Client: My target is a Burkholderiaceae protein containing a terminase ATPase subunit N-terminal domain: MTDQQLHVLCLQYGQWCRTRRYFAPPVPGSLLGQFQKARQWVGEEPDADLIQDMPYFNMAVHGLAEQEPEEAICFTLFYHHGFRPVKQLAACMGISRKTFYNRMNRYAERALKMSLVLKRAQLQSV

My starting design is a 67-residue minibinder: MSELLEVLKSWKKYISKMSLKRLKEILKNMKKQVKELKEKGKGDSEEVKNLEEMIEFFEEVIKEKEQ

Modelled complex:
Amino acid sequence: MTDQQLHVLCLQYGQWCRTRRYFAPPVPGSLLGQFQKARQWVGEEPDADLIQDMPYFNMAVHGLAEQEPEEAICFTLFYHHGFRPVKQLAACMGISRKTFYNRMNRYAERALKMSLVLKRAQLQSV
Amino acid sequence: MSELLEVLKSWKKYISKMSLKRLKEILKNMKKQVKELKEKGKGDSEEVKNLEEMIEFFEEVIKEKEQ
């Protein structure tokens, strides 16, 4: 997976988190598909396999938070809650913008790897 | 910025797992930013208001961990 694909996944994850309370079970013409089609800031249509994986990605994000609390916070402020600008977020964490991006990106990579492990474990056994 | 503070408060248990050294470093950097903004005549800015609220939050977390 490229860095751009990971960024798109994390944007989709943030949208999934913010809308899942209002996201009804699929009906003909799924609301999730319509919503993502109308979104311009993502730039690409989401991969159907990645959307199906959002619960596993969410498990990974929350499962890693105890071990890496600072990175988890950077990730969730930027992707889950969508706060901007990054300069203000970095200031509130006492770090540079570069360090903020590095920490959130490193967390995203770890969360993806763990989400794949969780998905494979579920499909192969209990 | 009150939305940001509310989110950080909801993550307090994870923030509390950061080391005292790291929390104090964050606090020091925020206080430095406030001082610099006040020296530039921006003491009444929204930036300073937001940073001062964050400083209070991190000070509370540090105090609790030092008990």

Where does it sit?

Consultant: Against a mostly helical patch, where the target's hydrophobic Ile73, Leu77, Phe83, Leu89, Cys92 and Met93 adjoin its acidic Glu66 and Glu70. All structures and binding outcomes here are computed, not measured, and may be mistaken.

Client: Does the binder improve with Leu4Val and Met18Asp?

Consultant: No, it is predicted to bind far more poorly. The binder's Leu4, in helix 1, nestles among target Leu77, Phe83, Leu89 and Cys92, while its loop residue Met18 covers target Pro69 and Glu70. The variant has no reliable placement. Valine may fall short, and aspartate may repel Glu70.

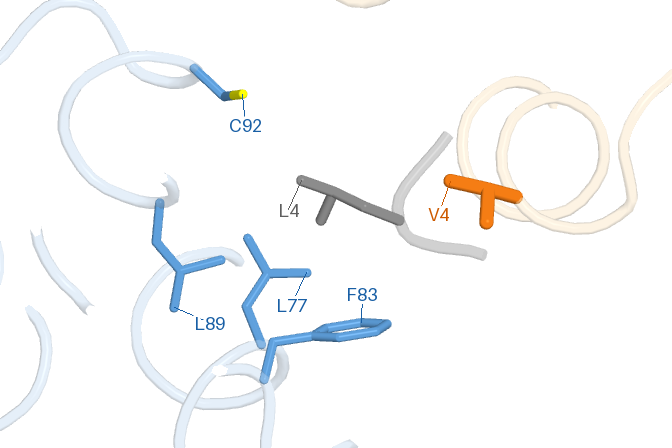
Leu4Val overlaid on the earlier pose near target Leu77, Phe83, Leu89 and Cys92, with the old side chain gray, the new orange and target residues blue. These views use one predicted model apiece and draw its polar contacts as dashes; the text goes by what most predictions agree on, which may be fewer bonds.

Client: Would Trp11Ser, Met18Arg and Asn29His make a stronger or weaker candidate?

Consultant: Far weaker, the prediction suggests, with no settled position. Originally, binder Trp11 lies against target Ala65, Ala72 and Thr76, and binder Asn29 hydrogen-bonds to the target's Gly94 backbone. Losing tryptophan's broad ring is plausibly costly, though the edits aren't separated.

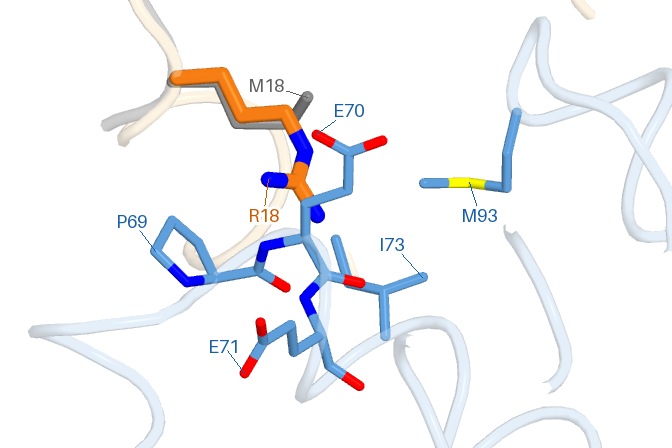
Met18Arg overlaid on the earlier pose near target Pro69, Glu70 and Ile73.

Client: Is Glu3Phe with Leu4Val and Met18His an improvement?

Consultant: No, a large predicted step backward, and its docking is uncertain. Binder Glu3 touches target Phe83, so an aromatic replacement looks reasonable, but any benefit may be outweighed by shortening Leu4 and replacing flexible Met18 with a polar ring.

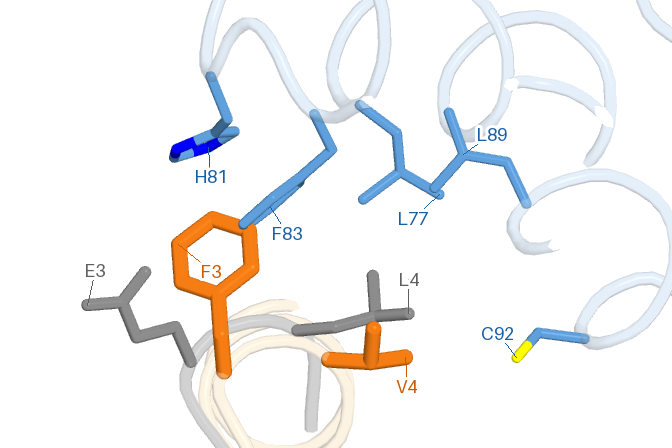
Leu4Val and Glu3Phe overlaid on the earlier pose near target Leu77, His81 and Phe83.

Client: Which binds more tightly, the start or a variant with Leu4Phe, Arg22Gln and Gln33Arg?

Consultant: The start, by a wide computed margin. In helix 2, binder Arg22 forms a salt bridge with target Glu70 and hydrogen-bonds to the Met93 backbone; binder Gln33 bonds to the target's Ala91 backbone. The variant's contacts are unresolved, but glutamine cannot keep the charge pairing, and phenylalanine might crowd Leu4's niche.

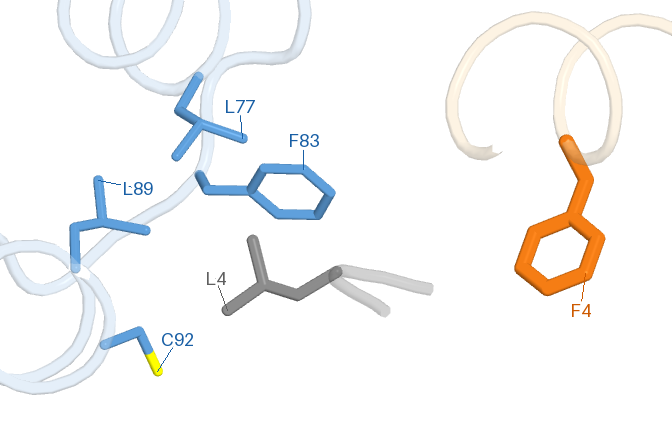
Leu4Phe overlaid on the earlier pose near target Leu77, Phe83, Leu89 and Cys92.

Client: How would you classify Lys17Trp with Met18Arg and Met30Gly: stronger, weaker or unchanged?

Consultant: Weaker, as modelled, and without a dependable pose. Binder Lys17 originally touches target Glu66, and binder Met30 touches target Cys92. Glycine removes the latter side chain and may loosen helix 2.

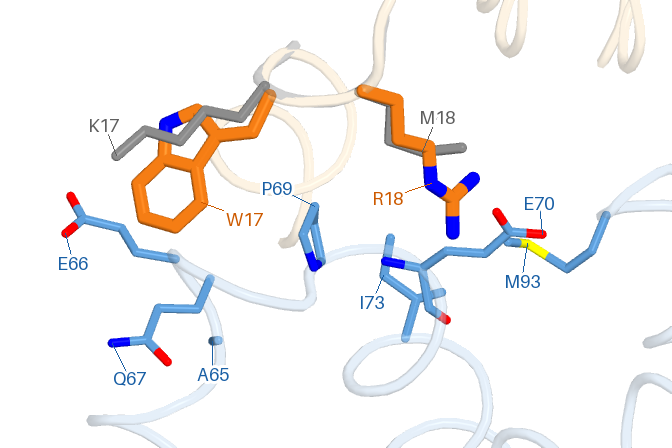
Met18Arg and Lys17Trp overlaid on the earlier pose near target Glu66, Pro69 and Glu70.

Client: Is the Lys17Leu and Glu47Leu version a better binder than the start?

Consultant: Yes, it is predicted to be far better and becomes the current lead. Binder Leu17 retains target Glu66 and adds Pro69. In helix 3, Leu47 reaches target Gln88, where glutamate had no lasting contact. Binder Leu51 also gains target Cys92, although Ile26 leaves target Met93 and Gln33 loses its hydrogen bond. Replacing charges with nonpolar surface probably improves packing, but neither edit can take sole credit.

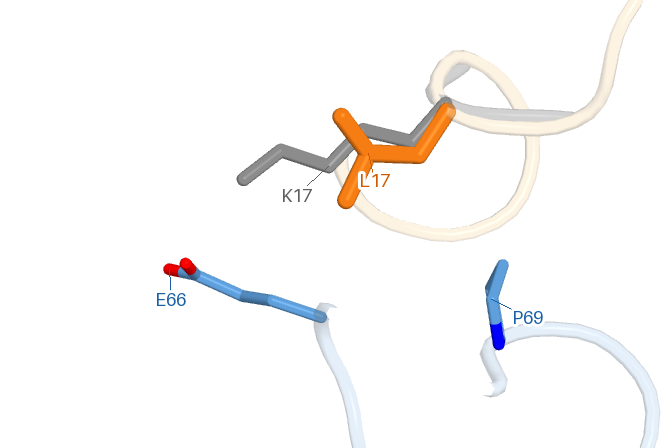
Lys17Leu beside target Glu66 and Pro69.

Client: Do Leu4Asn, Leu8Glu and Leu51Phe strengthen or weaken that lead?

Consultant: They are expected to weaken it greatly, leaving no clear binding arrangement. Binder Leu4 and Leu8 both meet target Leu77, so polar replacements there probably pay to shed water. Phenylalanine may also overfill Leu51's space against target Ala91 and Cys92.

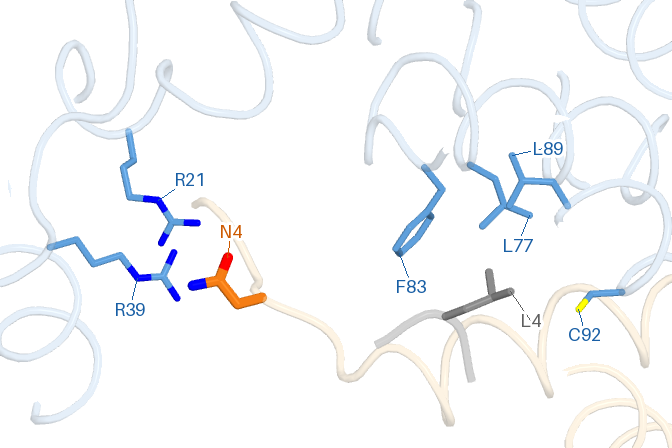
Leu4Asn overlaid on the earlier pose near target Leu77, Phe83, Leu89 and Cys92.

Client: Do the binder edits Lys13Pro, Phe57Val and Val61Ile improve on the current lead?

Consultant: Yes, a large predicted improvement, and all are carried forward. Binder Lys13 gives up a salt bridge with target Glu66, and none of the new residues steadily touches the target, so their contacts don't explain the gain.

The pose shifts, however. Binder Leu4 trades target Leu77 and Phe83 for His81, and binder Glu3 leaves Phe83. The binder's Val7 and Trp11 gain the target's His80 and Val61, respectively. Proline in helix 1 and altered bulk in helix 3 may change how the bundle sits.

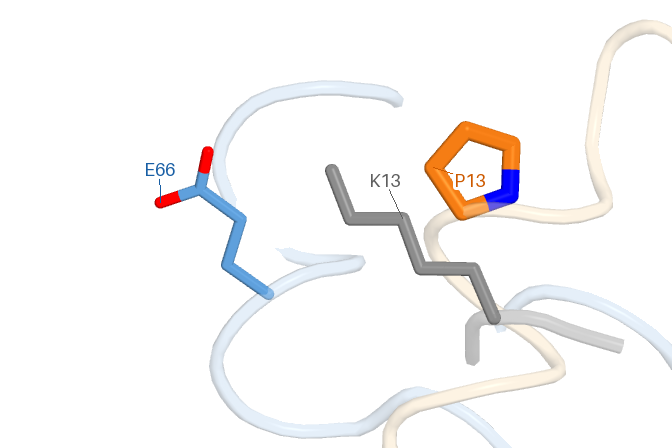
Lys13Pro with target Glu66.

Client: Between this lead and a variant with Tyr14Lys, Leu47Gln and Met54Ile, which holds tighter?

Consultant: The lead does, in the predictions. Binder Tyr14 rests against target His62 and hydrogen-bonds to it; lysine loses both interactions, keeping Ala65 and Glu66. Binder Gln47 keeps target Pro85 and Gln88 but loses Phe83. Binder Ile54 retains target Leu77 and Phe83, and Leu51 gains target Gln88. The lost ring contacts seem the likeliest cost.

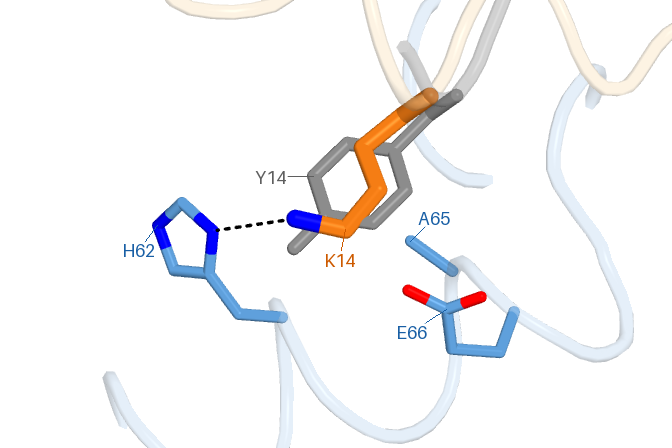
Tyr14Lys beside target His62, Ala65 and Glu66.

Client: Stronger, weaker or no change for Tyr14Asn, Met18His and Arg22Ala?

Consultant: Much weaker predicted binding, with no trustworthy placement. The edits remove the binder's tyrosine at target His62, its methionine over target Pro69 and its positive partner for target Glu70. Any of these could matter.

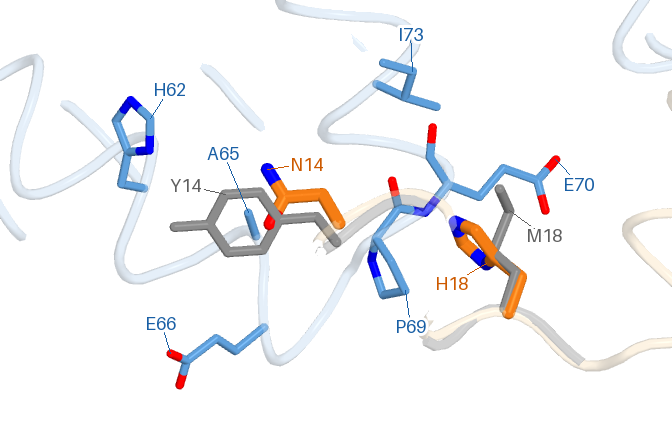
Tyr14Asn and Met18His overlaid on the earlier pose near target His62, Glu66, Pro69 and Glu70.

Client: Do Glu3Asp, Glu6Asp and Val7Leu give a better binder than the current lead?

Consultant: Yes, better as computed, so this becomes the current lead. Binder Leu7 keeps valine's contact with target His80 and extends to His81. Binder Glu3 only grazed that residue, and neither aspartate holds a steady contact. Leucine's longer reach is the probable explanation, though it isn't isolated.

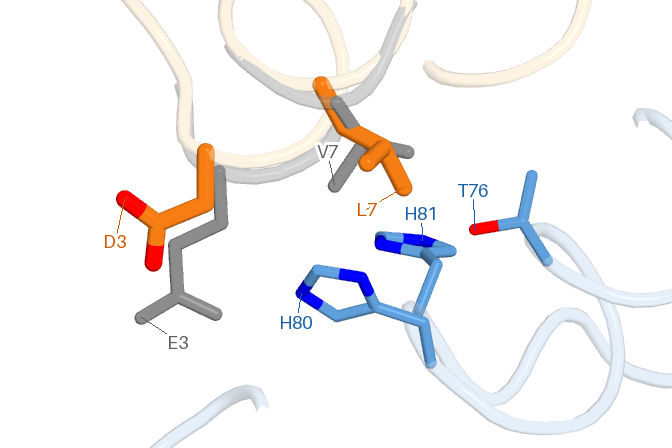
Val7Leu and Glu3Asp with target Thr76, His80 and His81.

Client: Would Leu4Thr, Arg22Ile and Met54Asn be a stronger or weaker candidate?

Consultant: Far weaker, the modelling suggests, and its position is unclear. In the lead, binder Leu4 touches target His81, and binder Met54 covers target Leu77 and Phe83. Asparagine probably suits that oily surface poorly, while isoleucine cannot reproduce Arg22's salt bridge.

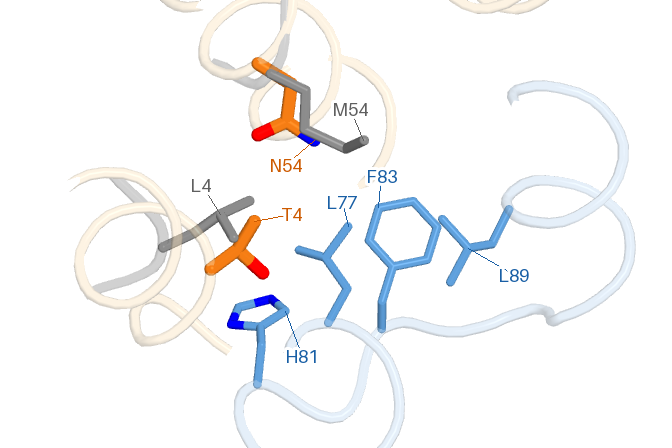
Met54Asn and Leu4Thr overlaid on the earlier pose near target Leu77, His81 and Phe83.

Client: Is Met18Lys with Asn29Ile and Leu51Tyr an advance?

Consultant: No, a major predicted setback, without a convincing pose. Lysine might seem suited to target Glu70, but may cover neighbouring Pro69 less well than methionine. Isoleucine cannot make binder Asn29's side-chain hydrogen bond, now to the target's Cys92 backbone, and tyrosine adds bulk where binder Leu51 meets target Phe83.

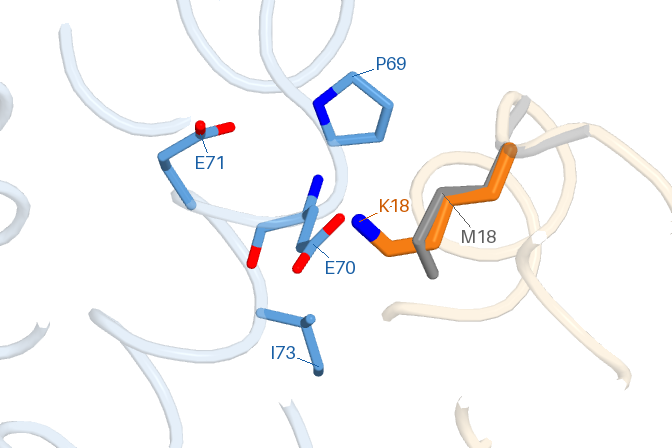
Met18Lys overlaid on the earlier pose near target Pro69, Glu70 and Ile73.

Client: Compare Arg22Leu, Gln33Val and Asn50Lys together against the current lead. Which binds more tightly?

Consultant: The lead is predicted to, by far; the variant cannot be placed reliably. Binder Gln33 ordinarily touches target Ala91, while binder Asn50 merely brushes target His81 and Phe83. Losing Arg22's bonds to target Glu70 and Met93 is my main suspect, as its other replacements also accompany steep declines.

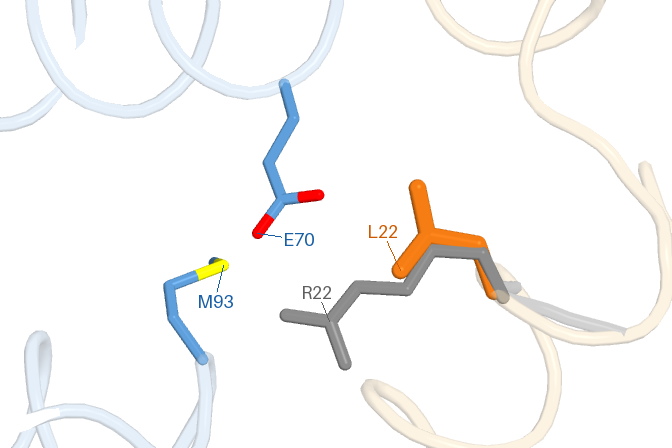
Arg22Leu overlaid on the earlier pose near target Glu70 and Met93.

Client: Where does Ile26Trp with Met54Leu fall: stronger, weaker or no change?

Consultant: Essentially no predicted change, so the lead stays. Binder Ile26 is back against target Met93 in the lead; tryptophan adds target Ile73, Cys74 and Cys92, plus a hydrogen bond to Glu70. Binder Leu54 preserves methionine's contacts. Elsewhere, new hydrogen bonds to the target backbone appear, but binder Trp11 loses target Ile73 and binder Gln33 loses target Ala91. Gains and losses may cancel.

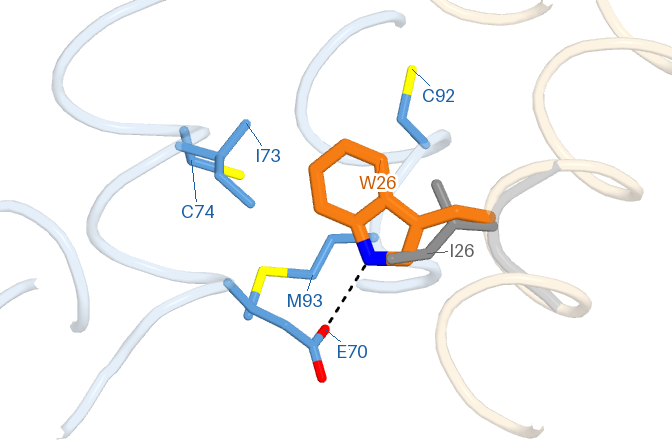
Ile26Trp among target Glu70, Ile73, Cys74, Cys92 and Met93.

Client: Is the version with Leu17Val, Gln33Met and Leu37Ser better?

Consultant: No, it is a poorer binder in the predictions. The shorter Val17 keeps target Pro69 but loses Glu66. Binder Met33 swaps target Ala91 for Gln88 and Cys92, and Ser37 drops a faint contact with target Gln88. The binder's Leu7, Trp11 and Leu47 also lose target His81, Ala65 and Pro85, respectively, suggesting a looser fit overall.

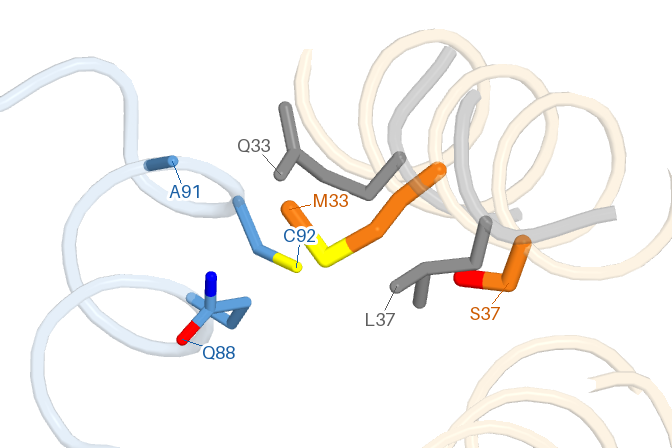
Gln33Met and Leu37Ser with target Gln88, Ala91 and Cys92.

Client: Would Ile15Arg, Ile26Arg and Leu37Phe make it stronger or weaker?

Consultant: Far weaker, by prediction, with no well-defined pose. The binder's Ile15 and Ile26 lie against target Ile73 and Met93, respectively. Since a variant with tryptophan at 26 holds level, burying charge seems a likelier problem there than size alone.

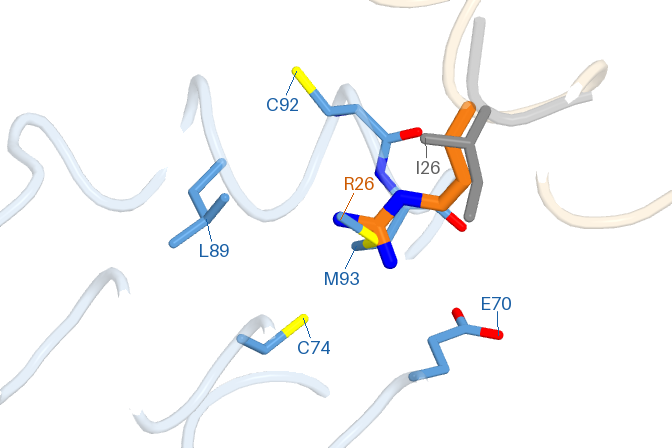
Ile26Arg overlaid on the earlier pose near target Glu70, Cys74, Cys92 and Met93.

Client: Which design comes out best overall?

Consultant: The one carrying Glu3Asp, Glu6Asp, Val7Leu, Lys13Pro, Lys17Leu, Glu47Leu, Phe57Val and Val61Ile. It has a confidently modelled interface and is predicted to bind far better than the start: MSDLLDLLKSWKPYISLMSLKRLKEILKNMKKQVKELKEKGKGDSELVKNLEEMIEVFEEIIKEKEQ

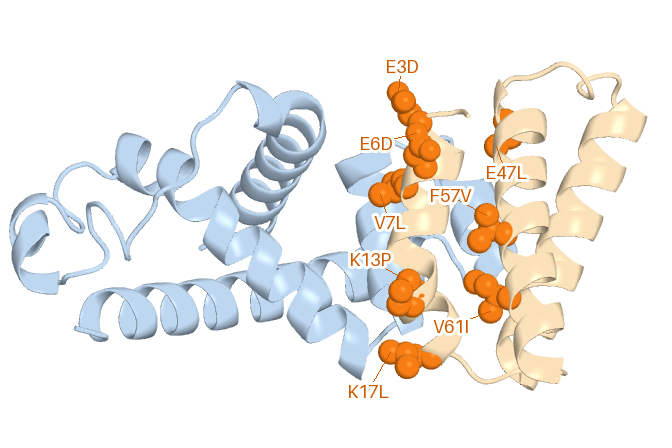
The whole final complex, with the target pale blue, the binder pale orange and side chains that differ from the start as orange spheres.

Client: So what does this target want from a binder?

Consultant: The predictions favor a broad nonpolar face with a few polar anchors. On helix 1, that means leucines at 4 and 7 by the target's His80 and His81 stretch, Trp11 and Ile15 around target Ile73, and Tyr14 bonding to target His62. Binder Leu17 and Met18 cover target Pro69.

On helix 2, they favor Arg22 paired with target Glu70, Asn29 bonding to the target backbone, and hydrophobic residues at 26 and 30 against target Met93 and Cys92. On helix 3, Leu47, Leu51 and Met54 gather around target Phe83. Tryptophan at 26 with leucine at 54 appears tolerated.

They disfavor replacing binder Leu4, Met18 or Arg22, removing the rings at 11 and 14, and putting polar or charged side chains against the hydrophobic patch. Because the edits come in groups, each single-position preference remains an inference.